# Nanobody edits at the interface with UPF0235 protein A2359_04885

Target, the bacterial UPF0235 protein A2359_04885: MRIYVRVTPRAGKNEVLKISEGEYKVKVTAPPERGRANEKVIELLACHFEVPKSLVKIIAGKTARVKIIDVG

Starting nanobody (VHH): QVQLVESGGGLVQAGGSLRLSCAASGNDFNELFVGWYRQTPGSQRELVATIISGNGNFAGNTNYVDSVKGRFTISGDNAKNTVYLQMSSLKPEDTAVYYCNLDAYDEEGQEDYEYWGQGTQVTVSS

Folding the sequences together gives this model.
Amino acid sequence: MRIYVRVTPRAGKNEVLKISEGEYKVKVTAPPERGRANEKVIELLACHFEVPKSLVKIIAGKTARVKIIDVG
Amino acid sequence: QVQLVESGGGLVQAGGSLRLSCAASGNDFNELFVGWYRQTPGSQRELVATIISGNGNFAGNTNYVDSVKGRFTISGDNAKNTVYLQMSSLKPEDTAVYYCNLDAYDEEGQEDYEYWGQGTQVTVSS
């Protein structure tokens, strides 16, 4: 499954919010540096979709703002 | 820098209605993720409703938590840079401080950045 994700680092709370079919907002408390935000994004999406983290892959997005992520 | 100002809170009887407003200033609003959250003392802020502008309009997708579906409506007025939460059939359990939340693009960091309003109190008496 391929989804499009908008990530907000340094947020007040970790959460996964559905925008529409295949589009999500992921808020993470982690900073963006050193891949820390991305690590938390993978963890939250794995929990949200009930899959192992190894099945959540960030596939370099087409824009800086929106990431493309494969789940499963 | 984005600034958010909420208004429209107050005291209302159960079954009543209120309209909350969140006026945003300071940035380009063509692609915004906007939400209303609420918080009671001793609890974390919880999501109520979200709206996203598609290609520069707030007429995009909306989402609601189950407890408010059919009673609350989130909407936007792009000309006024304002998002609304129309609350109807209010219940005492809706009593909370309501916060407007907006994610705006930070060009310097090339990431979205989260902004919060100051909050507006909604009190629903039985």
């Amino acid at each position: 499954m391929r989804i499009y994700v908008r990530v907000t680092p340094r947020a007040g709370k970790n959460e996964v919010l559905k925008i529409s079919e295949g589009e999500y907002k992921v808020k993470v408390t982690a900073p963006p540096e050193r891949g820390r935000a991305n690590e938390k994004v993978i963890e939250l999406l794995a929990c949200h979709f009930e899959v192992p983290k190894s099945l959540v892959k960030i596939i370099a997005g087409k824009t800086a703002r929106v990431k493309i992520i494969d789940v499963g | 820098q984005v600034q958010l100002v909420e208004s429209g809170g107050g005291l209302v009887q159960a079954g009543g209605s209120l309209r909350l407003s969140c006026a945003a200033s300071g940035n380009d609003f063509n692609e915004l993720f906007v939400g209303w959250y609420r918080q009671t003392p001793g609890s974390q802020r919880e999501l109520v409703a979200t709206i996203i502008s598609g290609n520069g309009n707030f007429a995009g997708n909306t989402n609601y938590v189950d407890s408010v579906k059919g009673r609350f409506t989130i909407s936007g007025d792009n000309a006024k840079n304002t998002v609304y939460l129309q609350m109807s059939s209010l219940k005492p359990e809706d009593t909370a401080v309501y916060y407007c939340n907006l994610d705006a693009y930070d060009e310097e960091g090339q990431e979205d950045y989260e902004y919060w309003g100051q909050g507006t109190q909604v009190t629903v008496s039985s």

The target site comprised strand residues, including Arg6, Thr8, Leu17, Ile19, Lys25 and Lys27, and loops bearing Pro9 to Lys13 and Arg65. It thus offered a hydrophobic patch beside several positive charges. Numbering runs sequentially along each chain rather than following an antibody scheme.

All structures were predicted, and every binding outcome was computed from them, not measured. Each design was compared with the baseline, the best design up to that point. Edited residues always belong to the nanobody, and their contact partners to the target.

## 1. Gln110 to Glu

Changing Gln110 to Glu in CDR3 lowered computed binding. Gln110 had made no lasting target contact, yet the variant could not be placed reliably. The contacts did not explain this result.

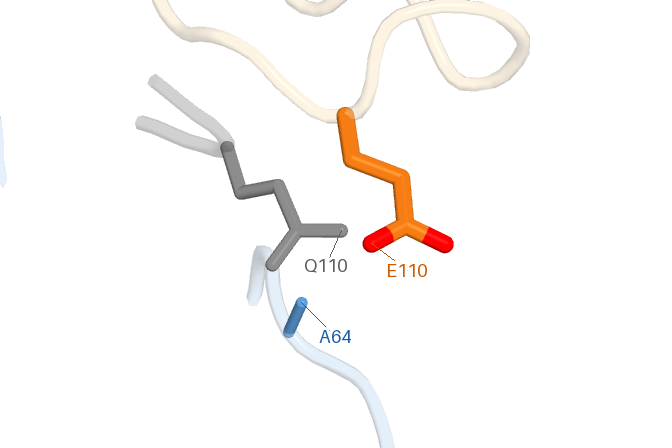
Gln110 to Glu is overlaid on the baseline pose near target Ala64, with the old side chain gray, the new one orange and target residues blue. In every panel, a dashed line is a polar contact in that particular model; only those that persist from model to model count as bonds in the text.

## 2. Glu111 to Leu

With Glu111 changed to Leu in CDR3, the design ranked lower. Glu111 had rested against target Pro9, whereas the variant's pose was uncertain. Leucine could supply nonpolar contact, but a negative charge may have better suited this basic region.

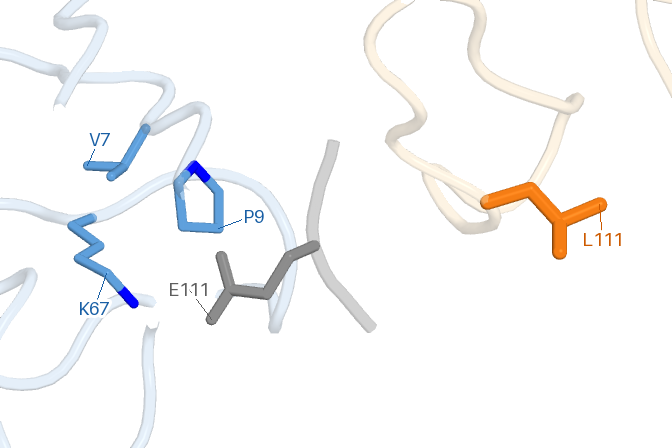
Glu111 to Leu is overlaid on the baseline pose beside target Val7, Pro9 and Lys67.

## 3. Asp103 to Glu

The CDR3 edit Asp103 to Glu was predicted to bind worse. Asp103 had hydrogen-bonded to target Thr8, lain against Thr8 and Lys25, and formed salt bridges with Lys25 and Lys27. Glutamate kept the charge but gave no dependable pose, suggesting that one extra methylene put the carboxylate out of register.

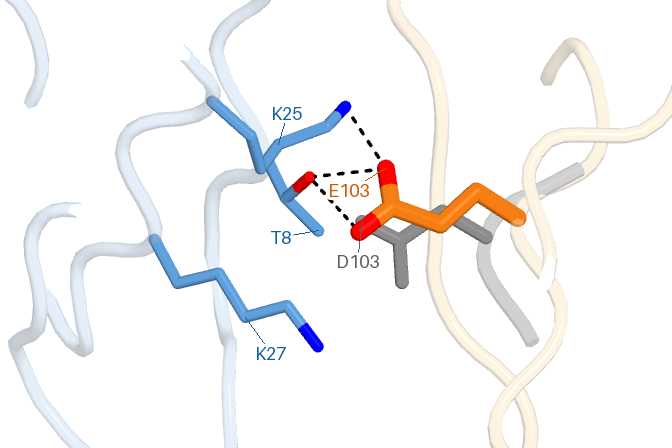
Asp103 to Glu is shown with target Thr8, Lys25 and Lys27.

## 4. Tyr105 to Thr and Asp112 to Gly

Combining Tyr105 to Thr with Asp112 to Gly, both in CDR3, gave an expected weaker binder. Tyr105 had leaned on target Arg65, while Asp112 had touched Thr8 and Arg65 and paired ionically with Lys25 and Arg65. No clear binding mode remained, possibly from losing the ring, the charge or both.

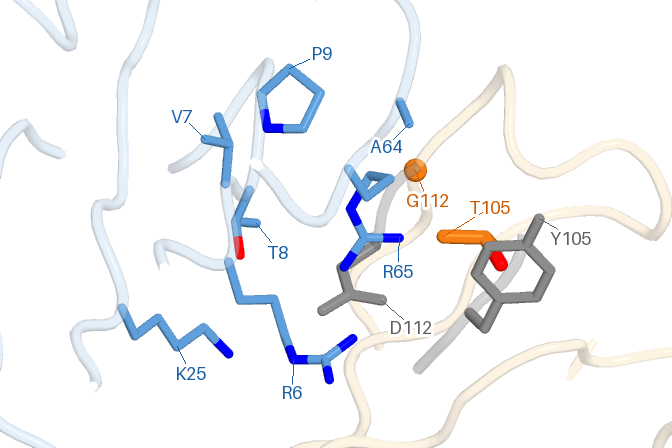
Tyr105 to Thr and Asp112 to Gly appear among target residues including Thr8, Lys25 and Arg65.

## 5. Glu31 to Ile

Glu31 to Ile, in CDR1, made binding less likely by the model. Glu31 had formed a backbone hydrogen bond to target Arg65, and the variant was not docked convincingly. Isoleucine retains the same backbone groups, so the cost may have come from its branching or from removing this loop's acid near target arginines.

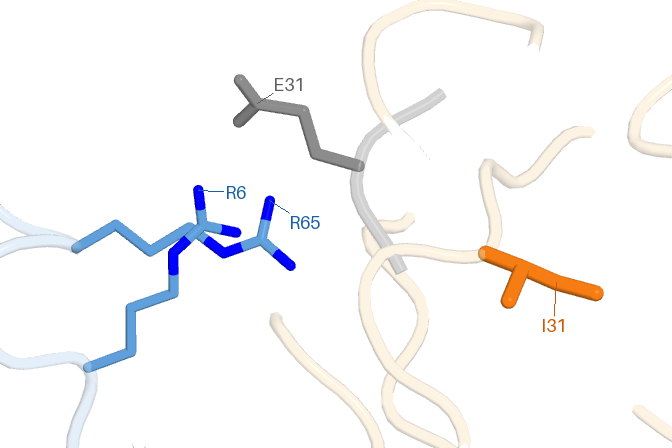
Glu31 to Ile is overlaid on the baseline pose near target Arg6 and Arg65.

## 6. Glu111 to Pro

Computed binding went down with Glu111 to Pro. As with leucine, the contact with target Pro9 gave way to an uncertain pose. Both replacements removed the charge, and proline may also have constrained CDR3 unfavorably.

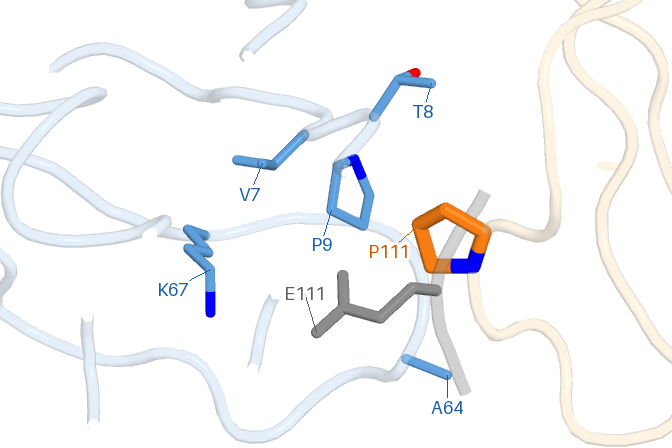
Glu111 to Pro is shown near target Val7, Thr8 and Pro9.

## 7. Glu31 to Pro and Ile52 to Val

The design carrying Glu31 to Pro and, in CDR2, Ile52 to Val ranked lower. The baseline's backbone bond to target Arg65 and its Ile52 contact with target Ile19 could not be followed in the poorly defined complex. Proline lacks an amide hydrogen and valine has less reach, but their effects were not separable.

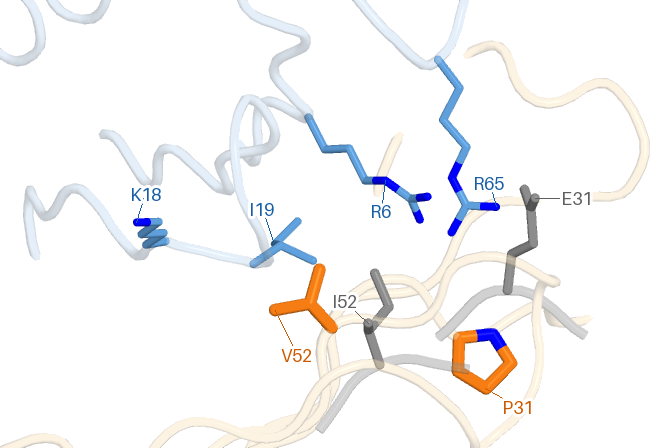
Glu31 to Pro and Ile52 to Val are overlaid on the baseline pose near target Arg6, Ile19 and Arg65.

## 8. Phe33 to Val and Ile52 to Asp

Phe33 to Val in CDR1, together with Ile52 to Asp, was predicted to bind worse. Phe33 had covered target Leu17, Ile19 and Lys25, with Ile52 also against Ile19. The variant's placement was unreliable, and either the smaller side chain or a charge on this hydrophobic patch could have been responsible.

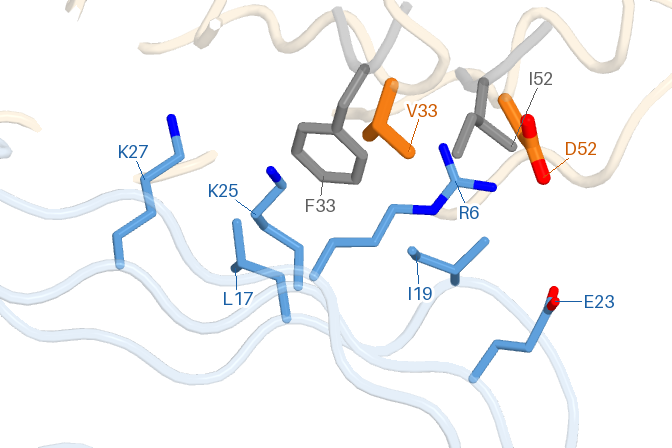
Phe33 to Val and Ile52 to Asp are overlaid on the baseline pose near target Leu17, Ile19 and Lys25.

## 9. Asp112 to Asn

Asp112 to Asn yielded an expected weaker binder, with no settled pose. Asparagine resembles aspartate in size but is neutral, so the salt bridges to target Lys25 and Arg65 probably mattered.

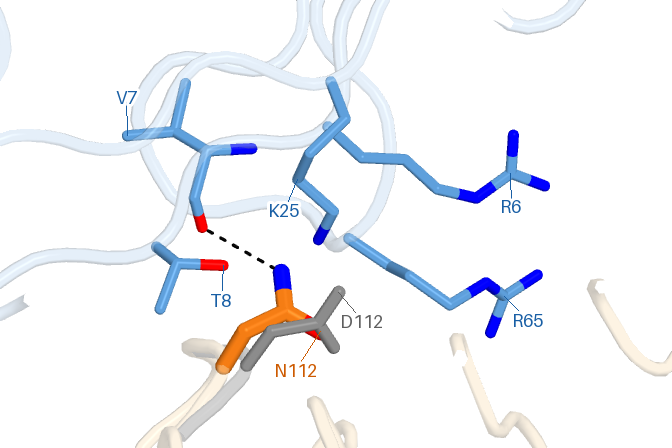
Asp112 to Asn is shown among target residues including Thr8, Lys25 and Arg65.

## 10. Ile52 to Leu

Ile52 to Leu raised computed binding. Isoleucine had contacted only target Ile19, whereas leucine reached Arg6 as well. Branching farther from the backbone plausibly let it span both while staying hydrophobic. This design became the baseline.

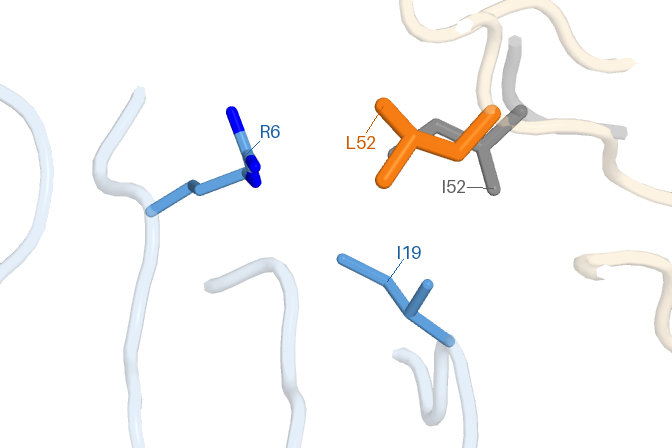
Ile52 to Leu is shown with target Arg6 and Ile19.

## 11. Phe33 to Leu

With Phe33 changed to Leu, the design ranked far lower. The ring had lain across target Leu17, Ile19 and Lys25, and no trustworthy pose emerged without it. Hydrophobicity alone appeared insufficient, perhaps because leucine lacks a broad, flat face.

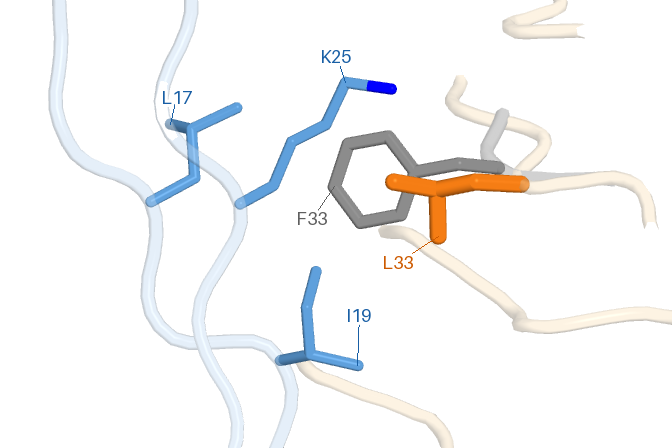
Phe33 to Leu is shown with target Leu17, Ile19 and Lys25.

## 12. Glu31 to Met and Leu32 to Asp

The paired CDR1 edits Glu31 to Met and Leu32 to Asp were predicted to bind better. In the baseline, Glu31 had salt bridges to target Arg6 and Arg65 plus its backbone bond, while Leu32 had no persistent contact. Afterward, Met31 was disengaged and Asp32 bridged Arg6, Lys25 and Arg65. The loop's acid had seemingly moved to a better position, although this comparison could not apportion credit. Both edits were carried forward.

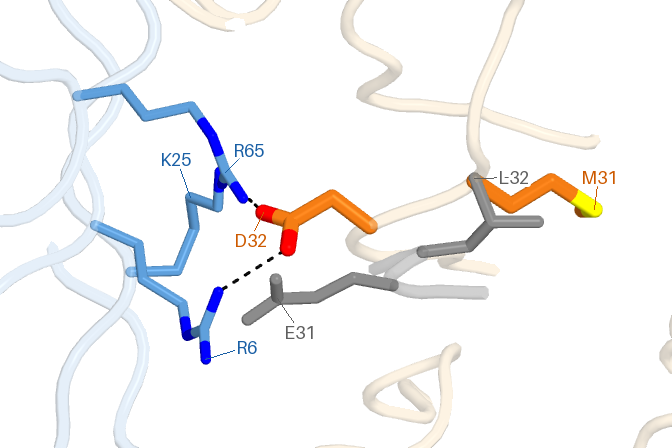
Glu31 to Met and Leu32 to Asp are shown with target Arg6, Lys25 and Arg65.

## 13. Asp103 to Gly

Asp103 to Gly made binding much less likely by the model. Glycine removed the side chain that had joined target Thr8, Lys25 and Lys27, leaving the complex ill-defined. Taken with the glutamate result, this suggested that both charge and length counted.

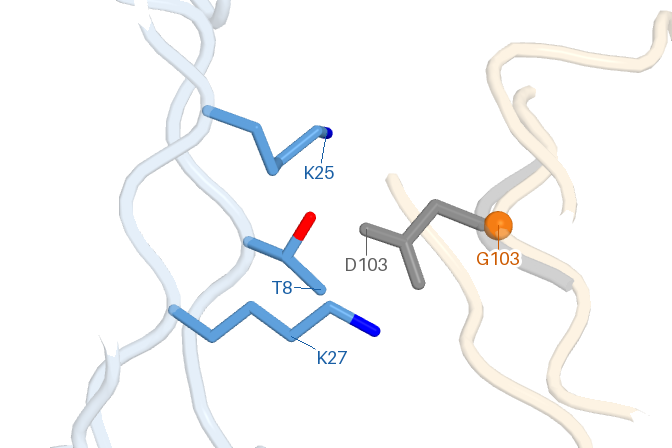
Asp103 to Gly is overlaid on the baseline pose beside target Thr8, Lys25 and Lys27.

## 14. Phe33 to Tyr

Computed binding fell sharply with Phe33 to Tyr. The ring still met target Leu17, Ile19 and Lys25. Elsewhere, nanobody Ser53 gained a backbone hydrogen bond to target Arg6, and framework Asn63 lost its bond to the target Ile19 backbone. The hydroxyl may have disturbed a close fit, but these small shifts did not explain so large a drop.

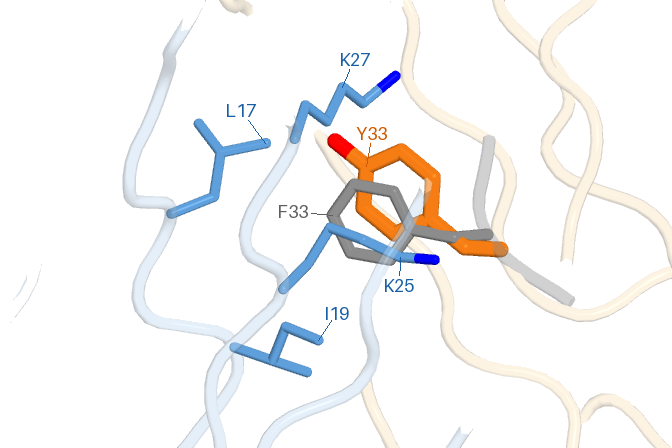
Phe33 to Tyr is shown with target Leu17, Ile19, Lys25 and Lys27.

## 15. Asp103 to Val and Glu111 to Ile

Asp103 to Val combined with Glu111 to Ile gave an expected much weaker binder. Asp103 had held its usual partners, and in this baseline Glu111 formed a salt bridge with target Arg10 and touched target Pro32. The variant had no credible placement. Two acids facing a basic surface were lost together, so neither edit could be singled out.

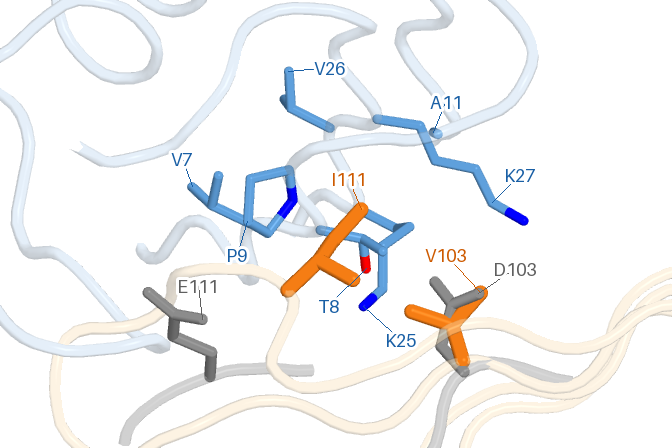
Asp103 to Val and Glu111 to Ile are overlaid on the baseline pose near target Thr8, Pro9, Lys25 and Lys27.

## 16. Phe58 to Asn

The CDR2 edit Phe58 to Asn ranked higher. Phenylalanine had no regular partner, whereas asparagine hydrogen-bonded to target Ser20 and Glu23. An amide, able to donate and accept hydrogen bonds, probably suited this polar edge. The edit joined the baseline.

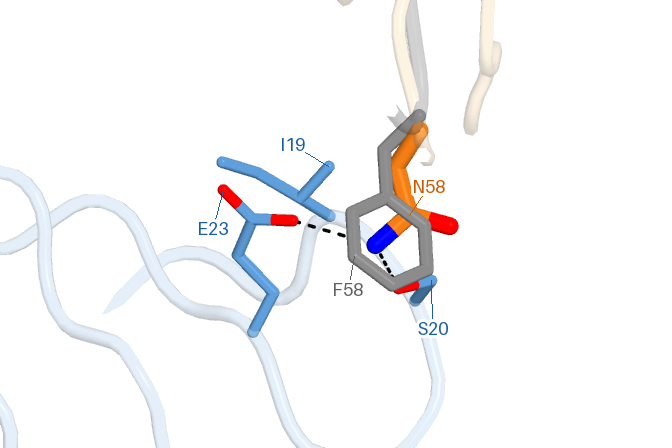
Phe58 to Asn is shown with target Ile19, Ser20 and Glu23.

## 17. Asp32 to Gly

Asp32 to Gly was predicted to bind worse. The salt bridges to target Arg6, Lys25 and Arg65 disappeared, and glycine formed nothing stable in their place. Because Met31 was unchanged, this supported a contribution from Asp32 itself, which was retained.

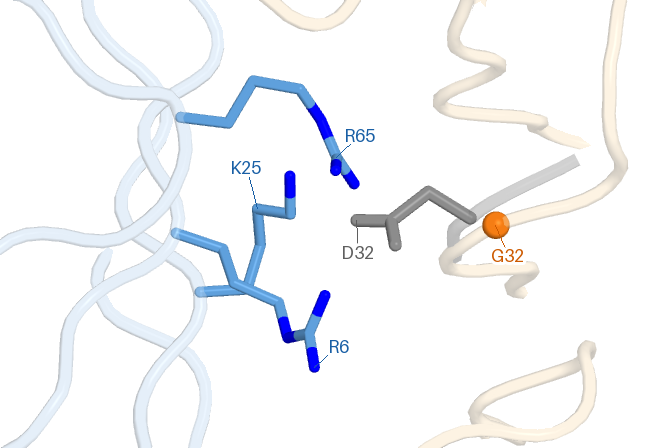
Asp32 to Gly is shown with target Arg6, Lys25 and Arg65.

## Final design and target preferences

Design 16 was the best overall, ranking far above the start with a confidently predicted interface. It carried Glu31 to Met, Leu32 to Asp, Ile52 to Leu and Phe58 to Asn.

Final nanobody: QVQLVESGGGLVQAGGSLRLSCAASGNDFNMDFVGWYRQTPGSQRELVATILSGNGNNAGNTNYVDSVKGRFTISGDNAKNTVYLQMSSLKPEDTAVYYCNLDAYDEEGQEDYEYWGQGTQVTVSS

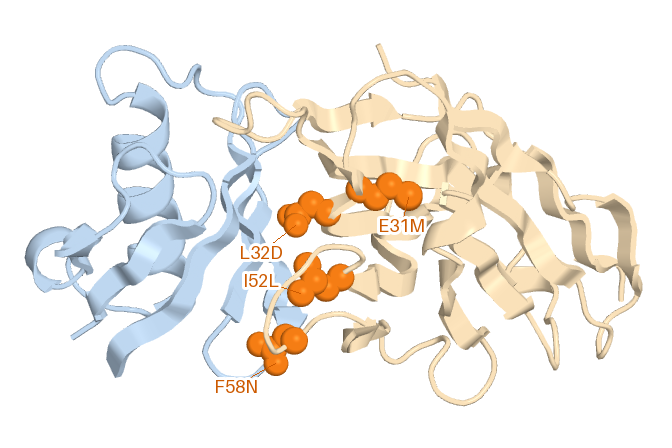
The final complex shows the target in pale blue, the nanobody in pale orange and side chains differing from the start as orange spheres.

The predictions favored precisely placed acids against the target's basic residues: Asp32 facing Arg6, Lys25 and Arg65; Asp103 facing Lys25 and Lys27; Glu111 facing Arg10; and Asp112 facing Lys25 and Arg65. On the hydrophobic patch around target Leu17 and Ile19, they favored Phe33 with Leu52 alongside, and at the polar edge, Asn58 toward target Ser20 and Glu23. Nanobody Tyr37, Arg45, Asn55, Asn63, Asn101 and Glu114 also made contacts but were never varied, and Tyr105 was never tested alone.

The predictions disfavored neutralizing those four acids, lengthening Asp103, and shrinking or hydroxylating Phe33. Extra negative charge was not sufficient in itself, as Glu110 showed; the favored acids were those that reached specific positive partners.